Target: Hydrogenase maturation factor HypA, from Archaea

Target sequence: MHWDYNPKLTQTSSGASQEMHEFSMTTQIVENVLREAEKHNAKKVTEVHLVIGKLTFLGIEQVRFSYNILIEDTIMDGSKLYIEEKNGVVKCSSCGYEGDFMYEDNPIYHIPIPTLRCPKCGGVVNIVEGRECTIKSIKLVMQEGPKQYE
Starting binder sequence: NLRRDGELYNYILKAKGKYYLLTEEQFALLLQGNIDEFLDKVKPIEITEEEAEEYRKEWKEEYGEPIDFPEYSINEKGEMVLEFHLERKLQ

Every structure and every change in binding described here was computed, not measured in a lab.

The first variant, built on the starting design, was I74F/E79M/R88V. Binding after I74F/E79M/R88V was predicted to be weaker. All three binder residues sit in strands. In the baseline, I74 packed against the target's P146, E79 formed a salt bridge with K43, and R88 formed another with E36. The new side chains had no reliable modelled placement, so their contacts can't be described. Methionine and valine carry no charge and could not have kept either salt bridge, which may have contributed, but the three changes were never separated here. The starting design remained the baseline.

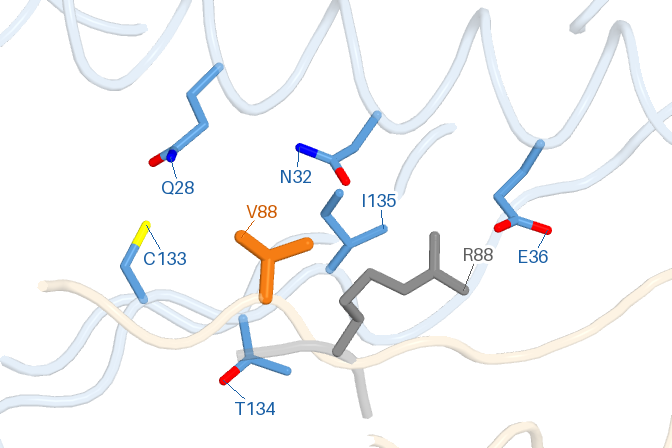
Close-up of R88V, with the old side chain in gray, the new one in orange and target residues, including N32, E36 and I135, in blue. Only one of the repeated predictions is pictured each time, with dashes for its possible hydrogen bonds; the text goes by what most predictions agree on, which may be fewer bonds.

Next came D68N, a single change in a binder loop. With D68N, binding was predicted to improve by a large margin. D68 had sat close to the target's E36, and both are negatively charged. Asparagine is similar in size but neutral, and N68 made no steady contact with the target. The likely benefit was therefore the removal of a repulsion, not a new bond. Elsewhere, the binder's D36 gained a hydrogen bond to Y149 and its E83 gained one to S137, while M80 lost its packing on P146. D68N was carried forward as the new baseline.

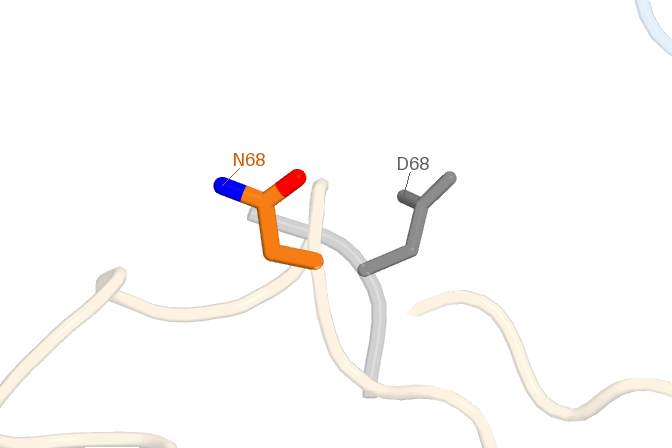
Close-up of D68N, with the old binder laid onto the new pose and no target residue near enough to draw.

E83Q/F84Q/L90W was tried on that baseline. The way I see it, E83Q/F84Q/L90W was a large predicted loss for binding. E83 had hydrogen-bonded to S137 and packed on K139. F84, beside it in the same strand, had packed on E36, H40 and I138, and L90, in the loop near the chain's end, had packed on M25, Q28, I29 and I135. None of the replacements could be placed with confidence. Putting polar glutamine where phenylalanine had met a partly greasy surface is a plausible cost, though the trio leaves the blame shared. The baseline stayed at D68N.

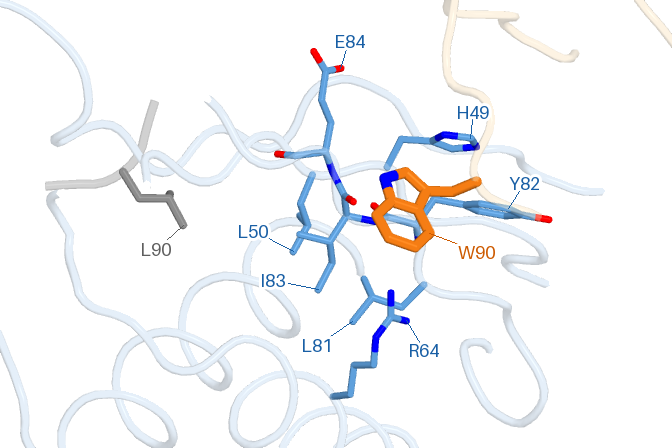
Close-up of L90W, with the variant laid onto the earlier design's pose and target residues including H49, L50 and Y82 drawn.

V81I/E83V/R88H changed three strand positions. For the V81I/E83V/R88H variant, binding to the target probably persisted about unchanged, according to the prediction. I81 kept the packing on K139 and added V141. V83 still packed on K139 but lost the hydrogen bond to S137. H88 gave up the salt bridge with E36, yet kept a hydrogen bond to N32 and the backbone pairing with I135. The contacts that survived may have offset those that went, but the net result can't be assigned to any one change. The baseline was not replaced.

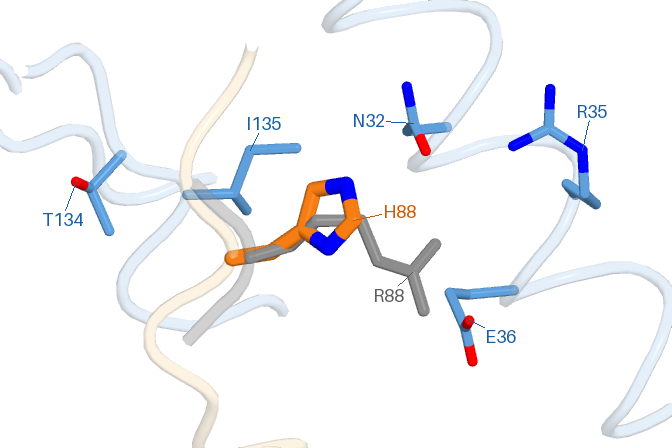
Close-up of R88H, with target residues N32, R35, E36, T134 and I135 drawn.

E24D shortened an acidic side chain in the binder's first helix. Binding after E24D was predicted to be about the same. Neither E24 nor D24 made a steady contact with the target, and the negative charge was kept. A small change away from the interface would be expected to matter little, and the baseline carried on as before.

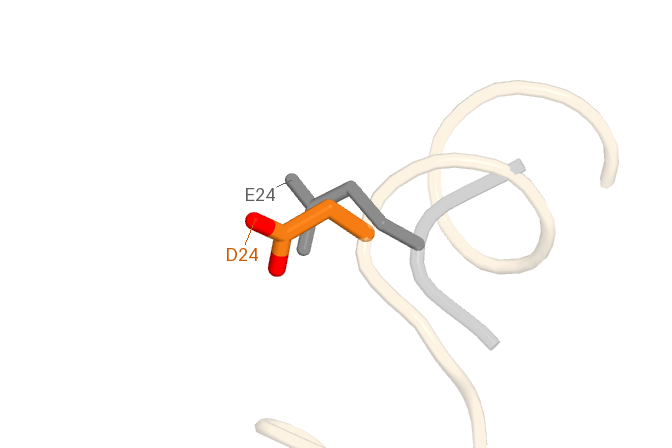
Close-up of E24D, where no target residue lies near enough to draw.

V81P placed a proline in the strand that runs along the target. With V81P, binding was predicted to weaken by a large margin. V81 had packed on K139, and its neighbors M80 and L82 had paired backbone to backbone with M142 and L140. No trustworthy placement emerged for P81. Proline lacks the backbone hydrogen that other residues offer and generally suits strands poorly, so a disturbed strand is the likeliest reason. Valine stayed in the baseline.

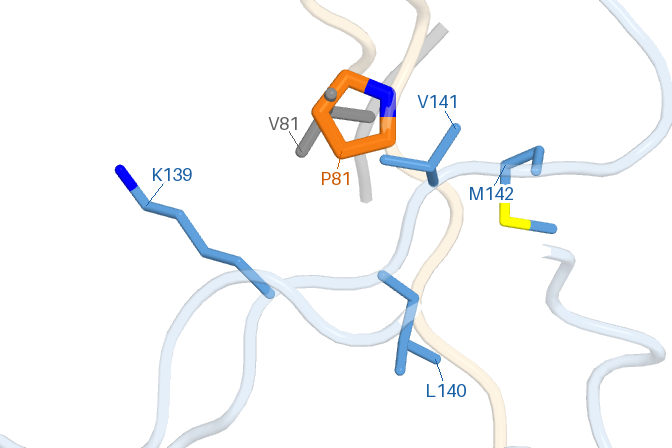
Close-up of V81P, with the variant laid onto the earlier design's pose and target residues K139, L140, V141 and M142 drawn.

I35F enlarged a side chain in the binder's second helix. The way I see it, I35F was predicted to be close to a non-event for binding. I35 had made only slight contact with P146 and Y149. F35 packed on Y149, as an aromatic side chain might, and its backbone hydrogen-bonded to Q148. Against that, L30 lost its packing on P146 and the binder's D36 lost its hydrogen bond to Y149. Gains and losses seem to have roughly cancelled. The baseline kept isoleucine.

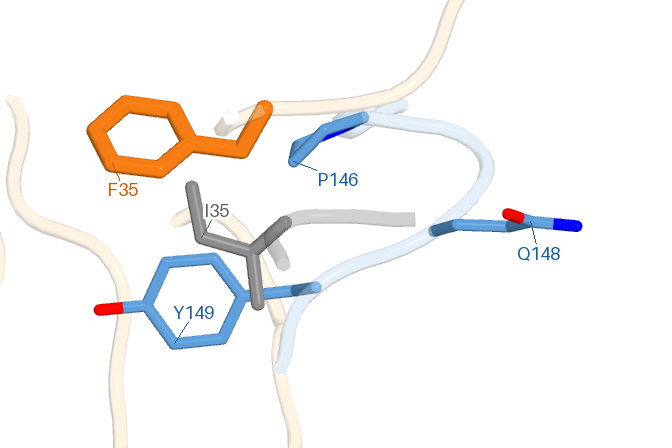
Close-up of I35F, with target residues P146, Q148 and Y149 drawn.

L30Q/K77L/F84M spread its changes over the first helix, a loop and the central strand. For the L30Q/K77L/F84M variant, binding to the target probably deteriorated, and the predicted drop was large. L30 had packed on P146, the backbone of K77 had hydrogen-bonded to Q148, and F84 had packed on E36, H40 and I138. The replacements had no dependable pose. Methionine is greasy but not aromatic, and glutamine is polar where leucine had met a proline; either could have hurt, and the variant can't say which. The baseline was kept.

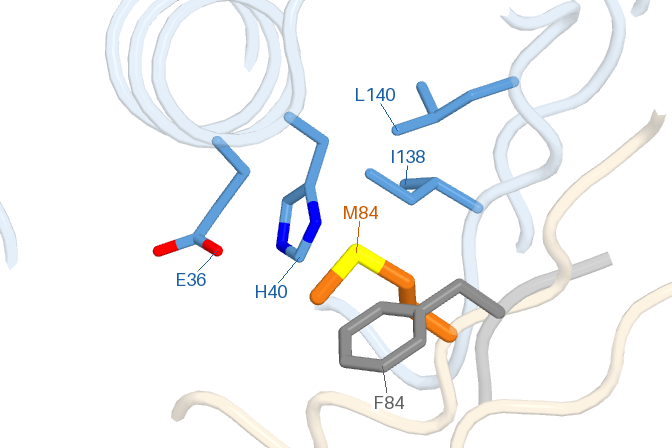
Close-up of F84M, with target residues E36, H40, I138 and L140 drawn.

I35L/N75F/E83K followed. Binding after I35L/N75F/E83K was predicted to be far weaker. I35 and N75 had been marginal, the first lightly touching P146 and Y149 and the second V141. E83 had done more, with its hydrogen bond to S137 and its packing on K139. The model gave no firm position for any new side chain. Lysine at 83 would bring a positive charge toward the target's own K139, a reasonable suspect but not a proven one in this company. The baseline still carried only D68N.

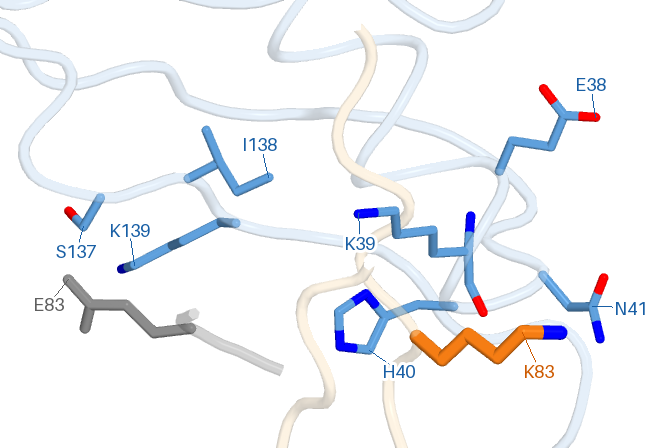
Close-up of E83K, with the variant laid onto the earlier design's pose and target residues including K39, S137 and K139 drawn.

K89M was a single change in the last strand, swapping a charged side chain for an uncharged one. With K89M, binding was predicted to weaken. K89 had packed on T134, whereas M89 only grazed C133 and T134. Other contacts shifted too: L90 moved off M25 and onto C133, E83 lost its hydrogen bond to S137, and the backbone of K77 lost its bond to Q148. The thinner contact at 89 and the losses around it are in line with the result. Lysine stayed.

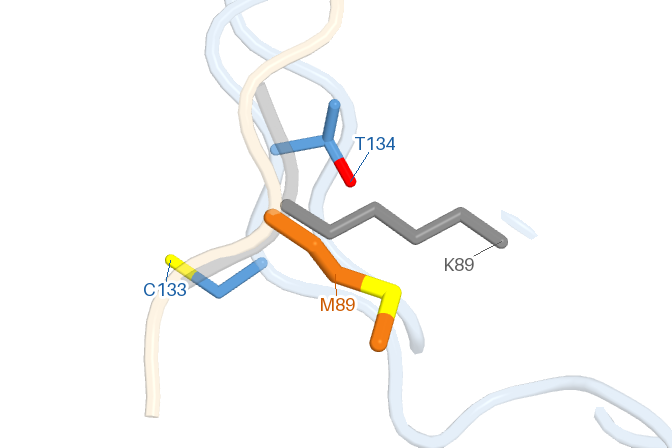
Close-up of K89M, with target residues C133 and T134 drawn.

R88D reversed the charge at a neighboring position. The way I see it, R88D was a predicted loss for binding. R88 had held a salt bridge with E36, a hydrogen bond to N32 and a backbone pairing with I135. D88 had none of these and only brushed T134 and I135. An acid here cannot pair with the target's acidic E36, and probably is disfavored near it. E87 also lost its backbone pairing with I135. Arginine remained in the baseline.

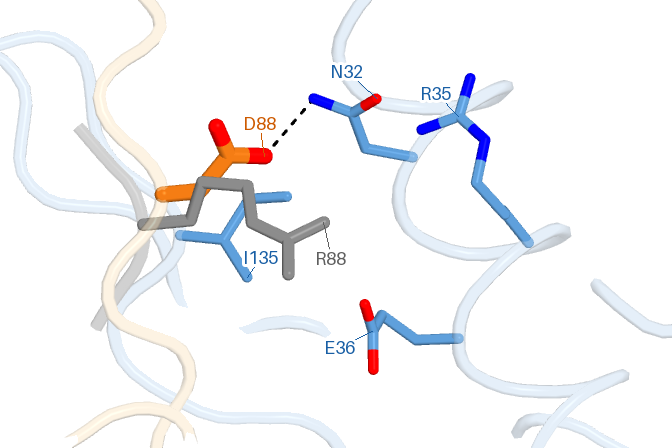
Close-up of R88D, with target residues N32, R35, E36 and I135 drawn.

V81W tested a much larger side chain in the middle of the binding strand. For the V81W variant, binding to the target probably deteriorated, again by a large predicted margin. Valine had packed neatly on K139, but no confident position was found for the tryptophan. Its bulk is the likely problem, since V81I, a much smaller enlargement, had been tolerated alongside two other changes. The baseline was left alone.

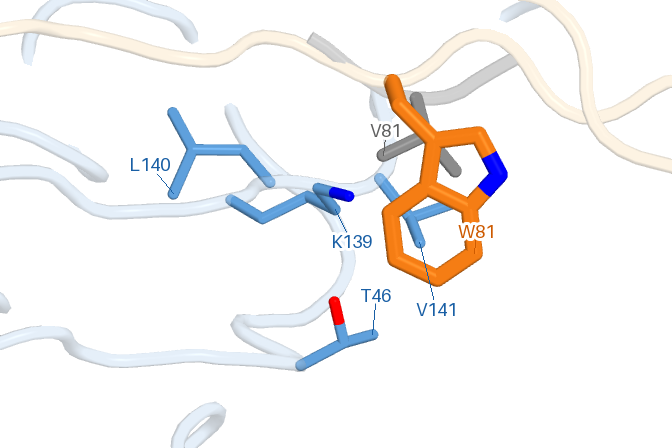
Close-up of V81W, with target residues T46, K139, L140 and V141 drawn.

M80Y/E83D/L90E altered two strand residues and the loop near the chain's end. Binding after M80Y/E83D/L90E was predicted to be far weaker. M80 had packed on M142 and G145 and paired with M142 through its backbone, E83 had contacted S137 and K139, and L90 had sat among M25, Q28, I29 and I135. The new side chains could not be placed reliably. A charged glutamate in L90's largely greasy surroundings is a likely burden, but the other two changes may have contributed. The baseline did not move.

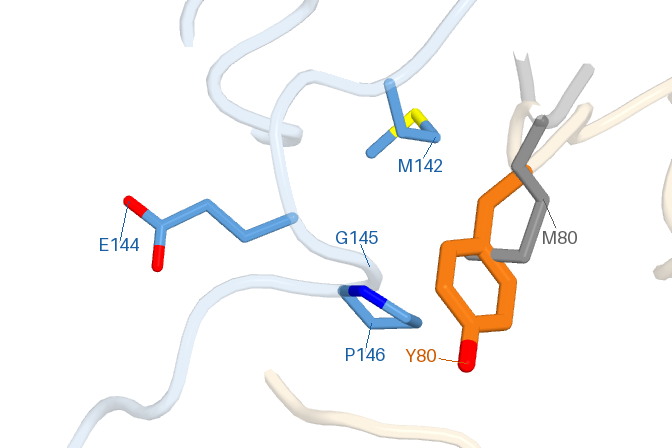
Close-up of M80Y, with target residues M142, E144, G145 and P146 drawn.

L2F/I67V/K89E combined two loop changes with one in the last strand. With L2F/I67V/K89E, binding was predicted to improve. Positions 2 and 67 made no steady contact with the target before or after. K89 had packed on T134, while E89 only skimmed E132, C133 and T134, and F84 lost its packing on I138. The contacts therefore don't explain the gain, and no single change can claim it. All three joined D68N in the new baseline.

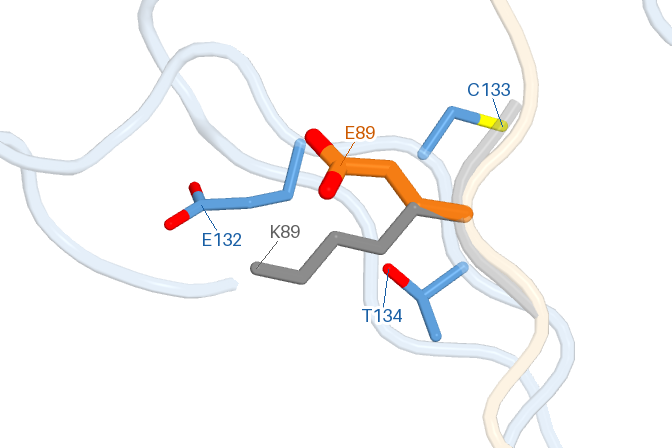
Close-up of K89E, with target residues E132, C133 and T134 drawn.

I74E, the last variant, put an acid in the third strand. The way I see it, I74E was a predicted gain for binding. I74 had packed on P146, but E74 made no steady contact. L30 also lost its packing on P146, and L31 lost its packing on E144 and G145, while F84 regained contact with L140. On balance the listed contacts fell, so they don't account for the improvement. I74E was carried forward.

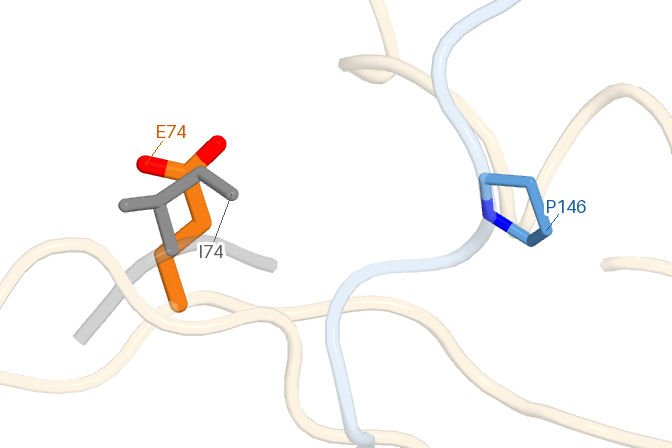
Close-up of I74E, with target residue P146 drawn.

That made the I74E variant the best design overall, with L2F, I67V, D68N, I74E and K89E all in place. Its binding was predicted to be far stronger than the starting design's.

Final binder sequence: NFRRDGELYNYILKAKGKYYLLTEEQFALLLQGNIDEFLDKVKPIEITEEEAEEYRKEWKEEYGEPVNFPEYSENEKGEMVLEFHLERELQ

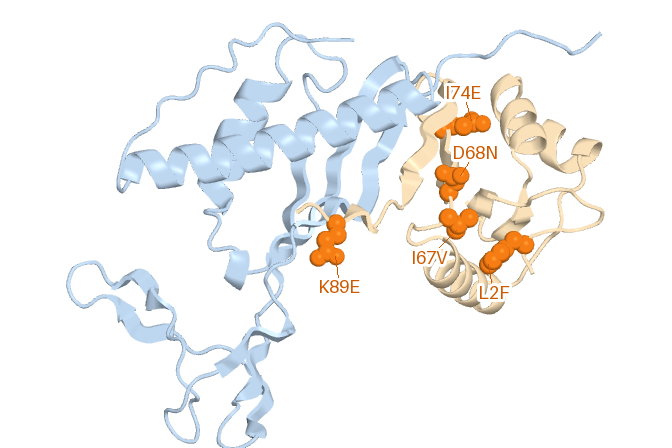
The whole final complex, with the target in pale blue, the binder in pale orange and the side chains that differ from the start as orange spheres.

For this target, the predictions favor a binder strand paired along target residues 138 to 142 and continuing past 133 to 136. In the final model, binder residues M80, L82, F84, L86, E87, R88 and L90 all made backbone hydrogen bonds there, so that stretch should keep residues that suit a strand. Position 81 wants a modest, branched greasy side chain: valine served well and isoleucine was tolerated in company, while proline and tryptophan each failed badly alone.

Greasy side chains also appear to suit 84 and 90. F84 met H40 and L140, and L90 met M25, I29 and I135. Every variant that changed either one lost heavily, though always with other changes present. M80 deserves the same caution, since its only replacement, tyrosine, was also in a losing group.

Charge needs matching to the target. E79 paired with K43, and its one replacement came in a weaker trio. R88 paired with E36; aspartate there was predicted to be worse alone, while histidine was tolerated in a group. Near that same E36, position 68 favored neutral asparagine over aspartate. E83 is best kept for its contacts with S137 and K139, though valine was tolerated in a group, so its acid may not be essential.

At the edges the lessons are less certain. Glutamate at 74 helped alone, without a contact to explain it. At 89, methionine hurt alone, while glutamate appeared only within a successful trio. Positions 24 and 35 accepted the single changes tried and look like poor places to seek large gains. What the predictions most clearly warn against is a proline or an oversized side chain at 81, and an acid placed close to E36.